# Reshaping a minibinder for a head-tail adaptor protein

The starting design is a helical minibinder of 76 residues that rests its fourth and fifth helices against the target, a head-tail adaptor protein from Alphaproteobacteria. Every structure and binding effect here is a model's prediction, with no experiment behind it.

Target sequence: MALIFLDPGLLRRRVRLEAAVAVPDGSGGIRQSFGEVAELSAHVEPVSAEVQERFAAREGRVTHRVICRFRPDVVRGMAFVFQGRRLAIRTVHDPDESERFLVCRCEEEA

Starting design: RHLLAALDRPEVREFLTRIFSRIGRSIDEAAEQVRSNPLFAERFRSAVRFHDSGVSQATPDELIDLFADYFADALQ

Modelled complex:
């Protein structure tokens, strides 16, 4: 696989990286809450309807691709948050395994 | 427009100095590369355009590190 060097100037959006935290609800149950892990620069782009259909059977609904600096702590189940929008991370991969960038396939939550 | 003229602007010079210091290069060494290395020059232009894009916020360190890697790749 060829080395992929993305122009860092594409990472123009500041986003908040959040992780799910299970919190007691006071009744013996658990409710989902979220905590910020970091703020980071990212490129956020929508995924075409055609591509969304091709991923749906395997990865669930994917609405956006998010590209950011490599970090070992970005995993599925986390989310990117910006401008009142929340993009749940469904997959994460390093496009050329050089530990420079991550490509995250995300589903926007209502 | 001469690409190295960007270094006459103090904010641009500071931005580029932050980047090049990450890879142990001076502004003068970078200028030599711009003159002799087309890939480096292209990446230099891109970094200047990013700075000029009207983003009013300071460039975070994570982007400086990424730009440093971007320039280092052009030196190989």
């Amino acid at each position: 696989m060829a080395l992929i060097f993305l122009d860092p100037g594409l990472l123009r959006r500041r986003v908040r990286l959040e992780a799910a935290v299970a919190v007691p609800d006071g009744s013996g149950g658990i409710r989902q809450s979220f905590g910020e892990v970091a703020e980071l620069s990212a490129h956020v782009e929508p995924v075409s309807a055609e591509v969304q259909e091709r991923f749906a059977a395997r990865e669930g609904r994917v609405t956006h691709r998010v590209i950011c600096r490599f970090r070992p702590d970005v995993v599925r189940g986390m989310a990117f948050v910006f401008q009142g929008r929340r993009l749940a991370i469904r997959t994460v991969h390093d496009p050329d395994e050089s530990e420079r960038f991550l490509v995250c396939r995300c589903e926007e939550e209502a | 427009r001469h690409l190295l003229a960007a270094l006459d602007r103090p904010e641009v010079r500071e931005f580029l100095t932050r980047i090049f210091s990450r890879i142990g290069r001076s502004i003068d060494e970078a200028a030599e590369q711009v003159r002799s290395n087309p890939l480096f020059a292209e990446r230099f232009r891109s970094a200047v355009r990013f700075h000029d894009s009207g983003v009013s916020q300071a460039t975070p360190d994570e982007l400086i590190d990424l730009f440093a890697d971007y320039f280092a790749d052009a030196l190989q």

Helix 5 provides most of the interface. Its L63, L66, F67 and Y70 cover a largely nonpolar patch around target P8 and L11, while its acidic E62, D65 and D69 pair with target R14, R69 and R100, respectively. From helix 4, S46, F50 and S53 reach target D7, G9 and R12. Each candidate is compared with the working design, the best one so far.

## 1. S53D+P60I+E62I+D65Y

Binder S53 hydrogen-bonds to target R12, P60 grazes target R14 and S41, and E62 and D65 form salt bridges with target R14 and R69. Where these changes are made, predicted affinity falls sharply. The candidate has no reliable pose, but removing the acidic partners of those arginines is a likely cost.

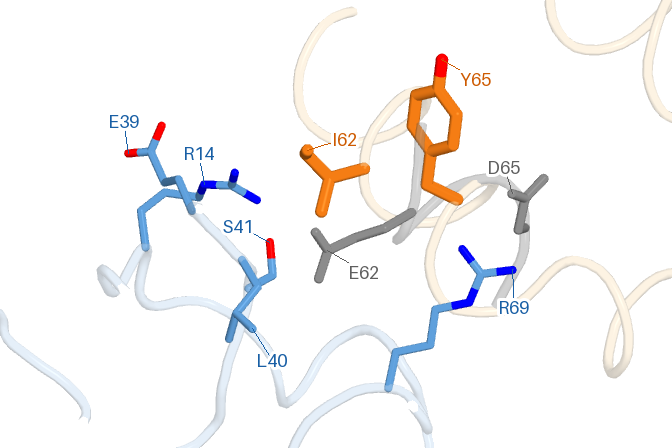
E62I and D65Y overlaid on the working design's pose near target R14, S41 and R69, with old side chains gray, new ones orange and target residues blue. Dashes in these pictures mark polar contacts in a single prediction; the text follows the consensus of the predictions, so the two can differ.

## 2. S46D+E62K+L66V+Y70R

Binder S46 hydrogen-bonds to target D7, E62 pairs with target R14, and L66 and Y70 flank target P8. With these changes in place, the binder is predicted to trail the working design badly. Its placement is uncertain. Repulsion may contribute, since D46 would face an aspartate and K62 an arginine.

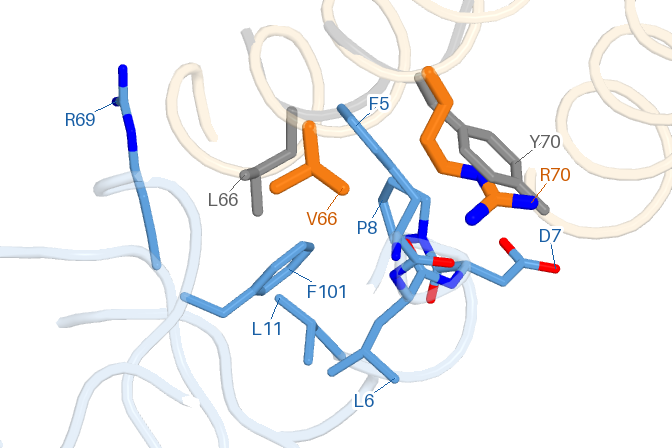
Y70R and L66V overlaid on the working design's pose near target D7, P8 and F101.

## 3. R43F+F67W

Binder R43 only brushes target F5, and F67 rests on target P8. The computed effect on binding is about neutral, so neither change is kept. F43 now packs against target F5, and W67 covers target P8 and G9. Shifts elsewhere may offset this: binder L66 leaves target F101, and D69 trades its salt bridge from target R100 to R69.

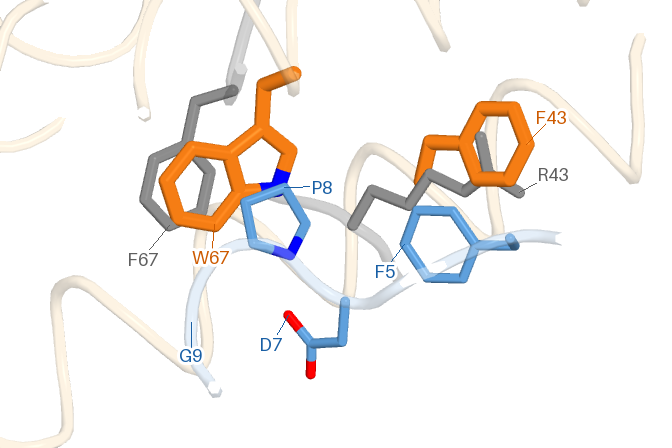
F67W and R43F beside target F5, P8 and G9.

## 4. F50L+P60A+D65L+D69N

Binder F50 lies against target G9 and R12, P60 sits at the rim, and D65 and D69 pair with target R69 and R100. The affinity forecast is far down. No dependable pose emerges, though neutral side chains at 65 and 69 would give up the attraction to those arginines.

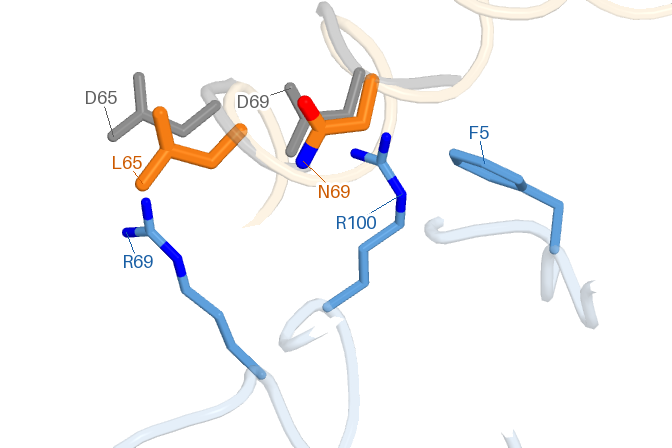
D69N and D65L overlaid on the working design's pose near target F5, R69 and R100.

## 5. S46H+D65S+D69E+Y70I

Binder S46, D65 and D69 make polar contacts with target D7, R69 and R100, while Y70 lies along target L6 to P8. With these substitutions, modelled affinity drops steeply. The new contacts are unresolved. E69 keeps its charge, but S65 cannot form a salt bridge, and isoleucine may cover the target loop less well than tyrosine.

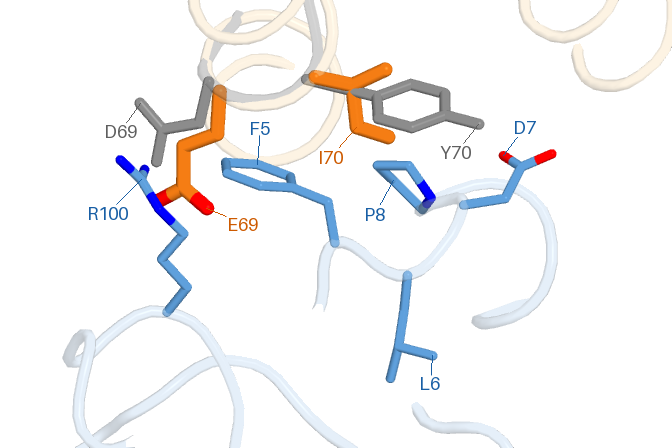
D69E and Y70I overlaid on the working design's pose near target F5, P8 and R100.

## 6. E11D+D65E+L66V+D73E

Binder E11 has no lasting target contact, D65 and L66 meet target R69, and D73 touches target F5. So changed, the binder is expected to fall far short of the working design. There is no trustworthy pose to explain why. Every charge is conserved, which suggests that side-chain length or shape matters too.

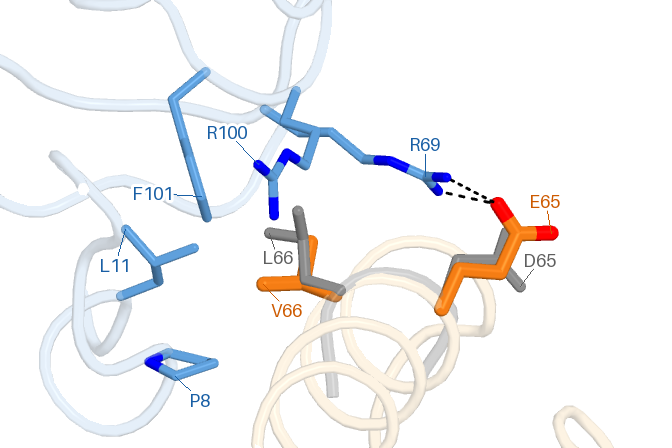
L66V and D65E beside target P8, R69 and F101.

## 7. V34I+P60I

Binder V34, in helix 3, makes no consistent contact with the target, and P60 skims target R14 and S41. The predicted effect is unfavorable for binding. The pose becomes uncertain, and the contacts offer no explanation.

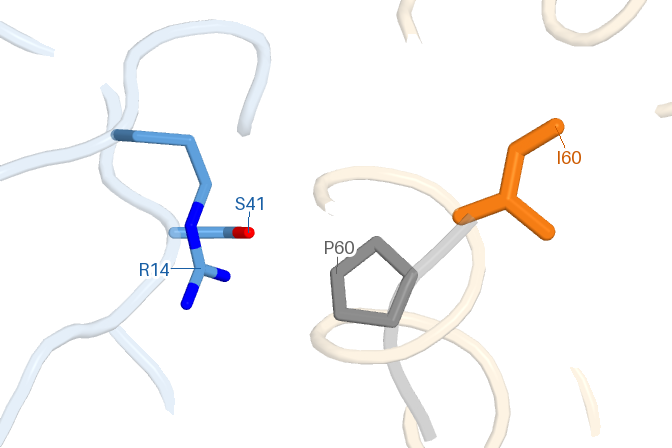
P60I overlaid on the working design's pose near target R14 and S41.

## 8. F50T+E62L

Binder F50 covers target G9 and R12, while E62 pairs with target R14 and hydrogen-bonds to the backbone of target S41. Predicted affinity points sharply down, with no settled pose. Leucine can make neither polar interaction and threonine offers much less surface than a ring, so either change could be responsible.

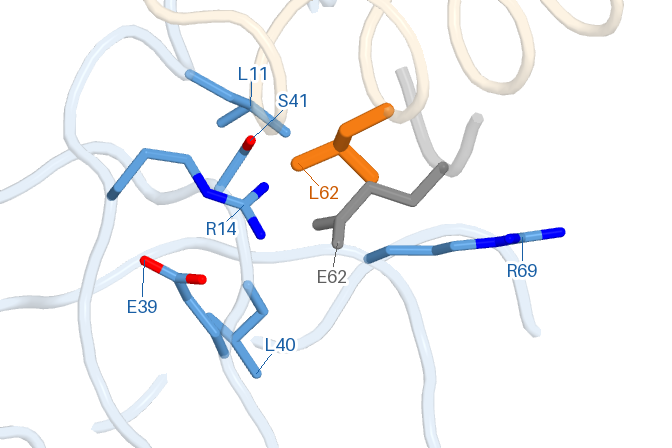
E62L overlaid on the working design's pose near target L11, R14 and S41.

## 9. S46Y+E62L+Y70L+D73H

Binder S46, Y70 and D73 line the target stretch from F5 to P8, and E62 engages target R14. Where these changes are made, computed affinity plunges. The binder cannot be placed reliably. Losing the glutamate is again a suspect, and a bulky tyrosine at 46 may crowd target D7.

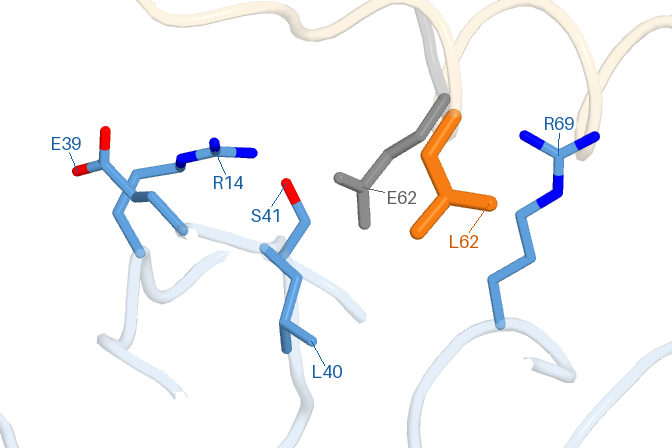
E62L overlaid on the working design's pose near target R14, L40 and S41.

## 10. E62Y+F67N

Binder E62 meets target R14, L40 and S41, and F67 sits against target P8. With this pair in place, the binder greatly underperforms the working design in the predictions. No clear pose results. Plausibly both swaps are mismatched, with an uncharged ring facing an arginine and a polar amide facing a nonpolar proline.

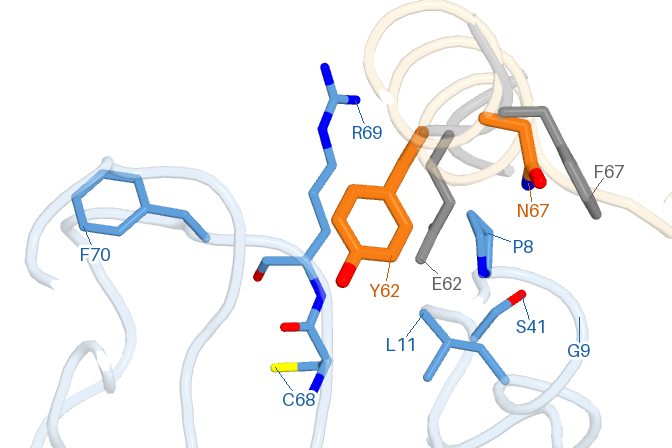
E62Y and F67N overlaid on the working design's pose near target P8, S41 and R69.

## 11. S46H+E62D+Y70W+D73F

Binder S46 bonds to target D7, E62 pairs with target R14, and Y70 and D73 cover target F5 to P8. The modelled effect on binding is unfavorable, and the geometry is doubtful. Aspartate keeps the charge at 62 but may lack the reach, while the larger rings may fit poorly along the target loop.

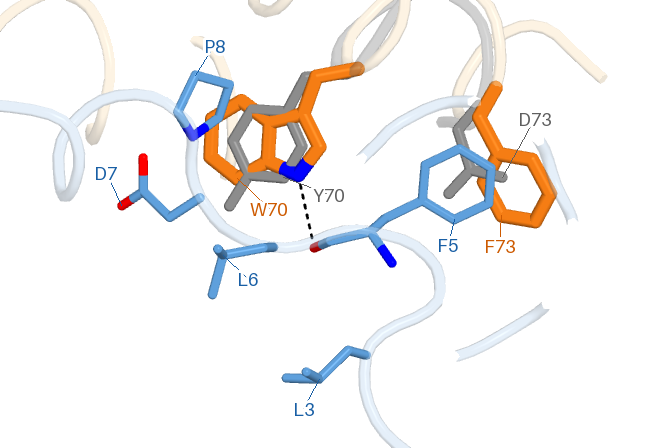
Y70W and D73F beside target F5, L6, D7 and P8.

## 12. R43K+E62R+F67Y+D69L

Binder R43 grazes target F5, F67 contacts target P8, and E62 and D69 pair with target R14 and R100. The affinity forecast is steeply down, without a credible pose. Charge is a likely cause: R62 would confront another arginine, and L69 cannot form a salt bridge.

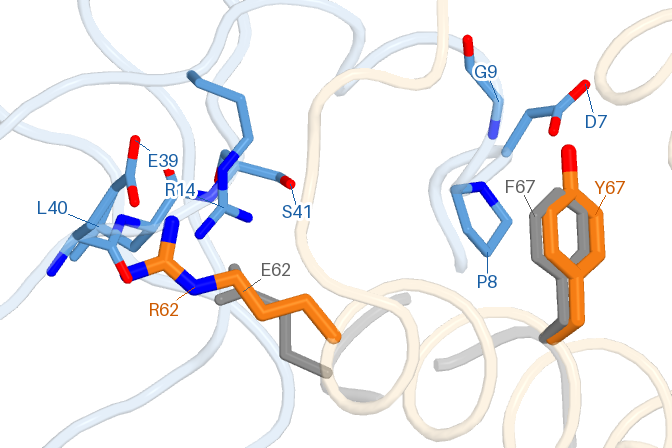
E62R and F67Y overlaid on the working design's pose near target P8, R14 and S41.

## 13. F50A+D65M+L66F+F67Y

Binder F50 touches target G9 and R12, D65 pairs with target R69, and L66 and F67 share target P8. Under these changes, expected affinity sinks a long way. The arrangement is unresolved, but A50 would remove packing surface, M65 would remove a charge, and F66 may be too large.

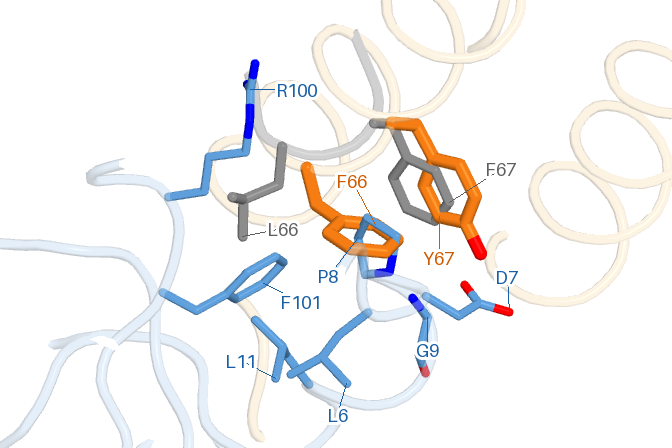
L66F and F67Y overlaid on the working design's pose near target P8, L11 and F101.

## 14. F50H+L63Q+F67N+Y70F

Binder F50, L63, F67 and Y70 together cover the patch around target P8, G9 and L11. Carrying these changes, the binder is predicted to do far worse than the working design. It finds no convincing pose, perhaps because histidine, glutamine and asparagine are costly to bury without hydrogen-bond partners.

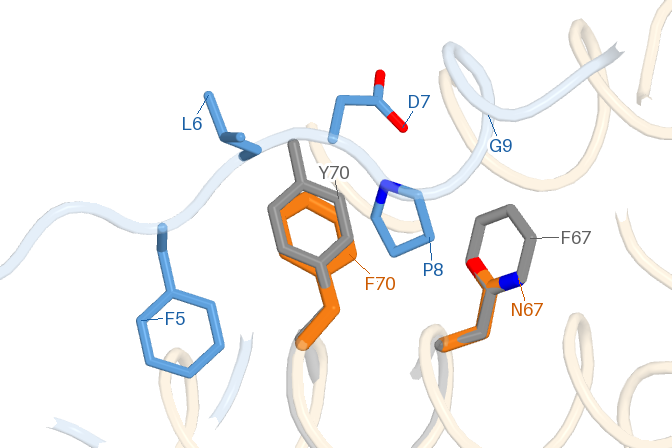
Y70F and F67N overlaid on the working design's pose near target D7, P8 and G9.

## 15. L63M+L66A+F67W+A72R

Binder L63 touches target L11 and S41, L66 meets target P8, R69 and F101, and F67 rests on target P8. Binder A72 has no regular partner on the target. The predicted effect is favorable for binding, and this becomes the working design.

M63 keeps the leucine's contacts and adds target P8, while W67 extends over target G9. A66 still meets target P8 and R69 but gives up F101. Binder D69 gains a salt bridge to target R69, and R72 stays out of the interface. The small alanine may leave room for methionine and tryptophan to settle around the proline, though no single change can be credited.

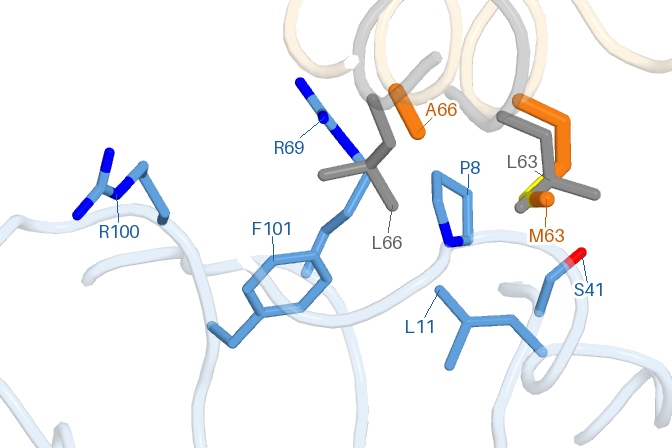
L66A and L63M beside target P8, L11, S41 and R69.

## 16. E14S+E42R

Binder E14, in helix 2, and E42, in helix 4, make no persistent target contacts. The affinity forecast is essentially flat, and the working design stays. Neither new side chain engages the target, which probably explains the tolerance.

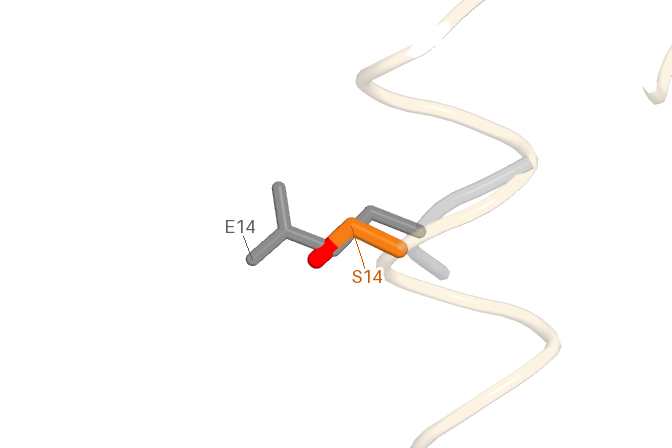
E14S, with no target residue near enough to draw.

## 17. R25L+R43F

Binder R25 sits in a loop without stable target contact, and R43 brushes target F5. Where this pair is introduced, predicted affinity declines, and the pose is too uncertain to show why. R43F was tolerated in candidate 3, which casts suspicion on R25L, although the surrounding sequence differs.

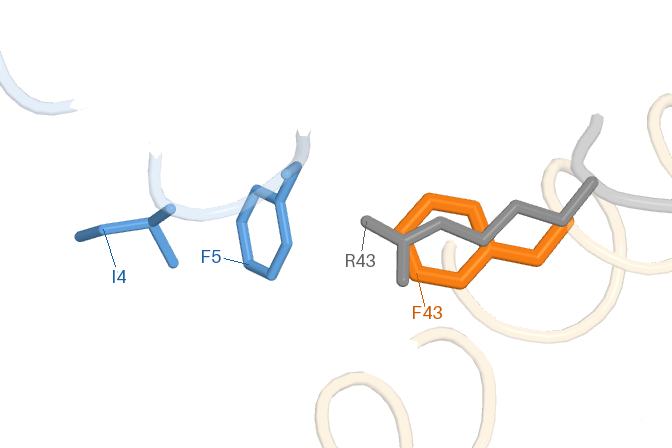
R43F beside target I4 and F5.

## 18. R43F+P60I

Binder R43 lightly touches target F5, and P60 grazes target R14. With both changes in place, the binder is predicted to far outperform the working design, and it takes over that role.

F43 packs against target F5, while I60 makes no lasting target contact. Binder F50 and V55 pick up packing against target R12, and T59 hydrogen-bonds to target R14. In exchange, the binder loses the S53 hydrogen bond to target R12, the M63 contact with target S41 and the D69 salt bridge to target R69.

The aromatic pairing may secure one edge while replacing proline lets the start of helix 5 resettle. Both changes also appear in candidates that brought no gain, so the benefit seems to depend on their combination or on the changes from candidate 15.

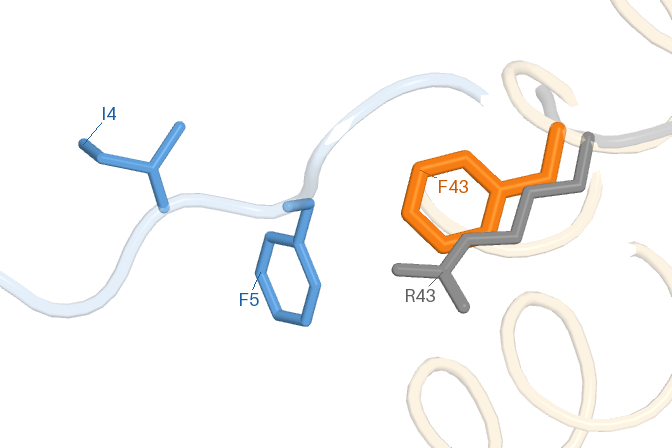
R43F with target I4 and F5 alongside.

## The resulting design

Candidate 18 is the best overall and is predicted to bind far better than the start, with a confidently modelled interface. It carries R43F+P60I+L63M+L66A+F67W+A72R.

Final sequence: RHLLAALDRPEVREFLTRIFSRIGRSIDEAAEQVRSNPLFAEFFRSAVRFHDSGVSQATIDEMIDAWADYFRDALQ

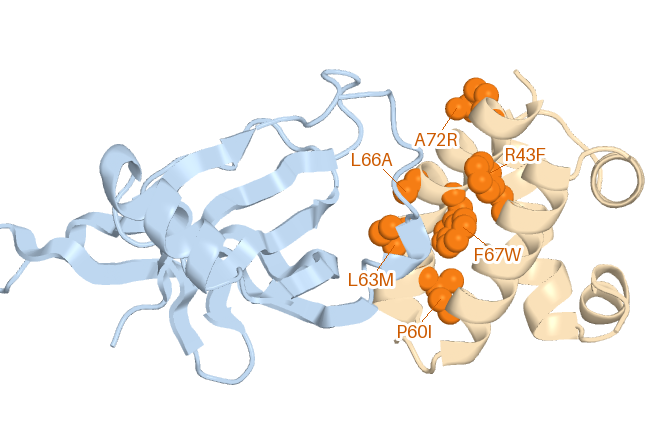
The final complex, with the target pale blue, the binder pale orange and side chains that differ from the start as orange spheres.

## What this target wants from a binder

The predictions favor a closely fitted nonpolar center around target P8, G9 and L11. In the binder, that means a flexible methionine at 63, a small alanine at 66, a broad tryptophan at 67 and tyrosine at 70. Aromatic side chains extend the patch, with binder F43 against target F5 and binder F50 against target G9 and R12.

Around that center, they favor acids facing the target's arginines. Binder E62 pairs with target R14 and bonds to target S41, while binder D69 and D73 pair with target R100. Small hydroxyl side chains add hydrogen bonds, from binder S46 to target D7 and from binder T59 to target R14 and S41. Binder D65 is retained, though it is not among the final contacts.

The predictions argue against positive charge at binder position 62, polar amides at 63 or 67, and a smaller side chain at 50. Every candidate that replaces E62, D65 or Y70 fares worse, although always alongside other changes. Combinations matter throughout: R43F, P60I and F67W each appear in discarded candidates, yet all belong to the design with the best predicted binding.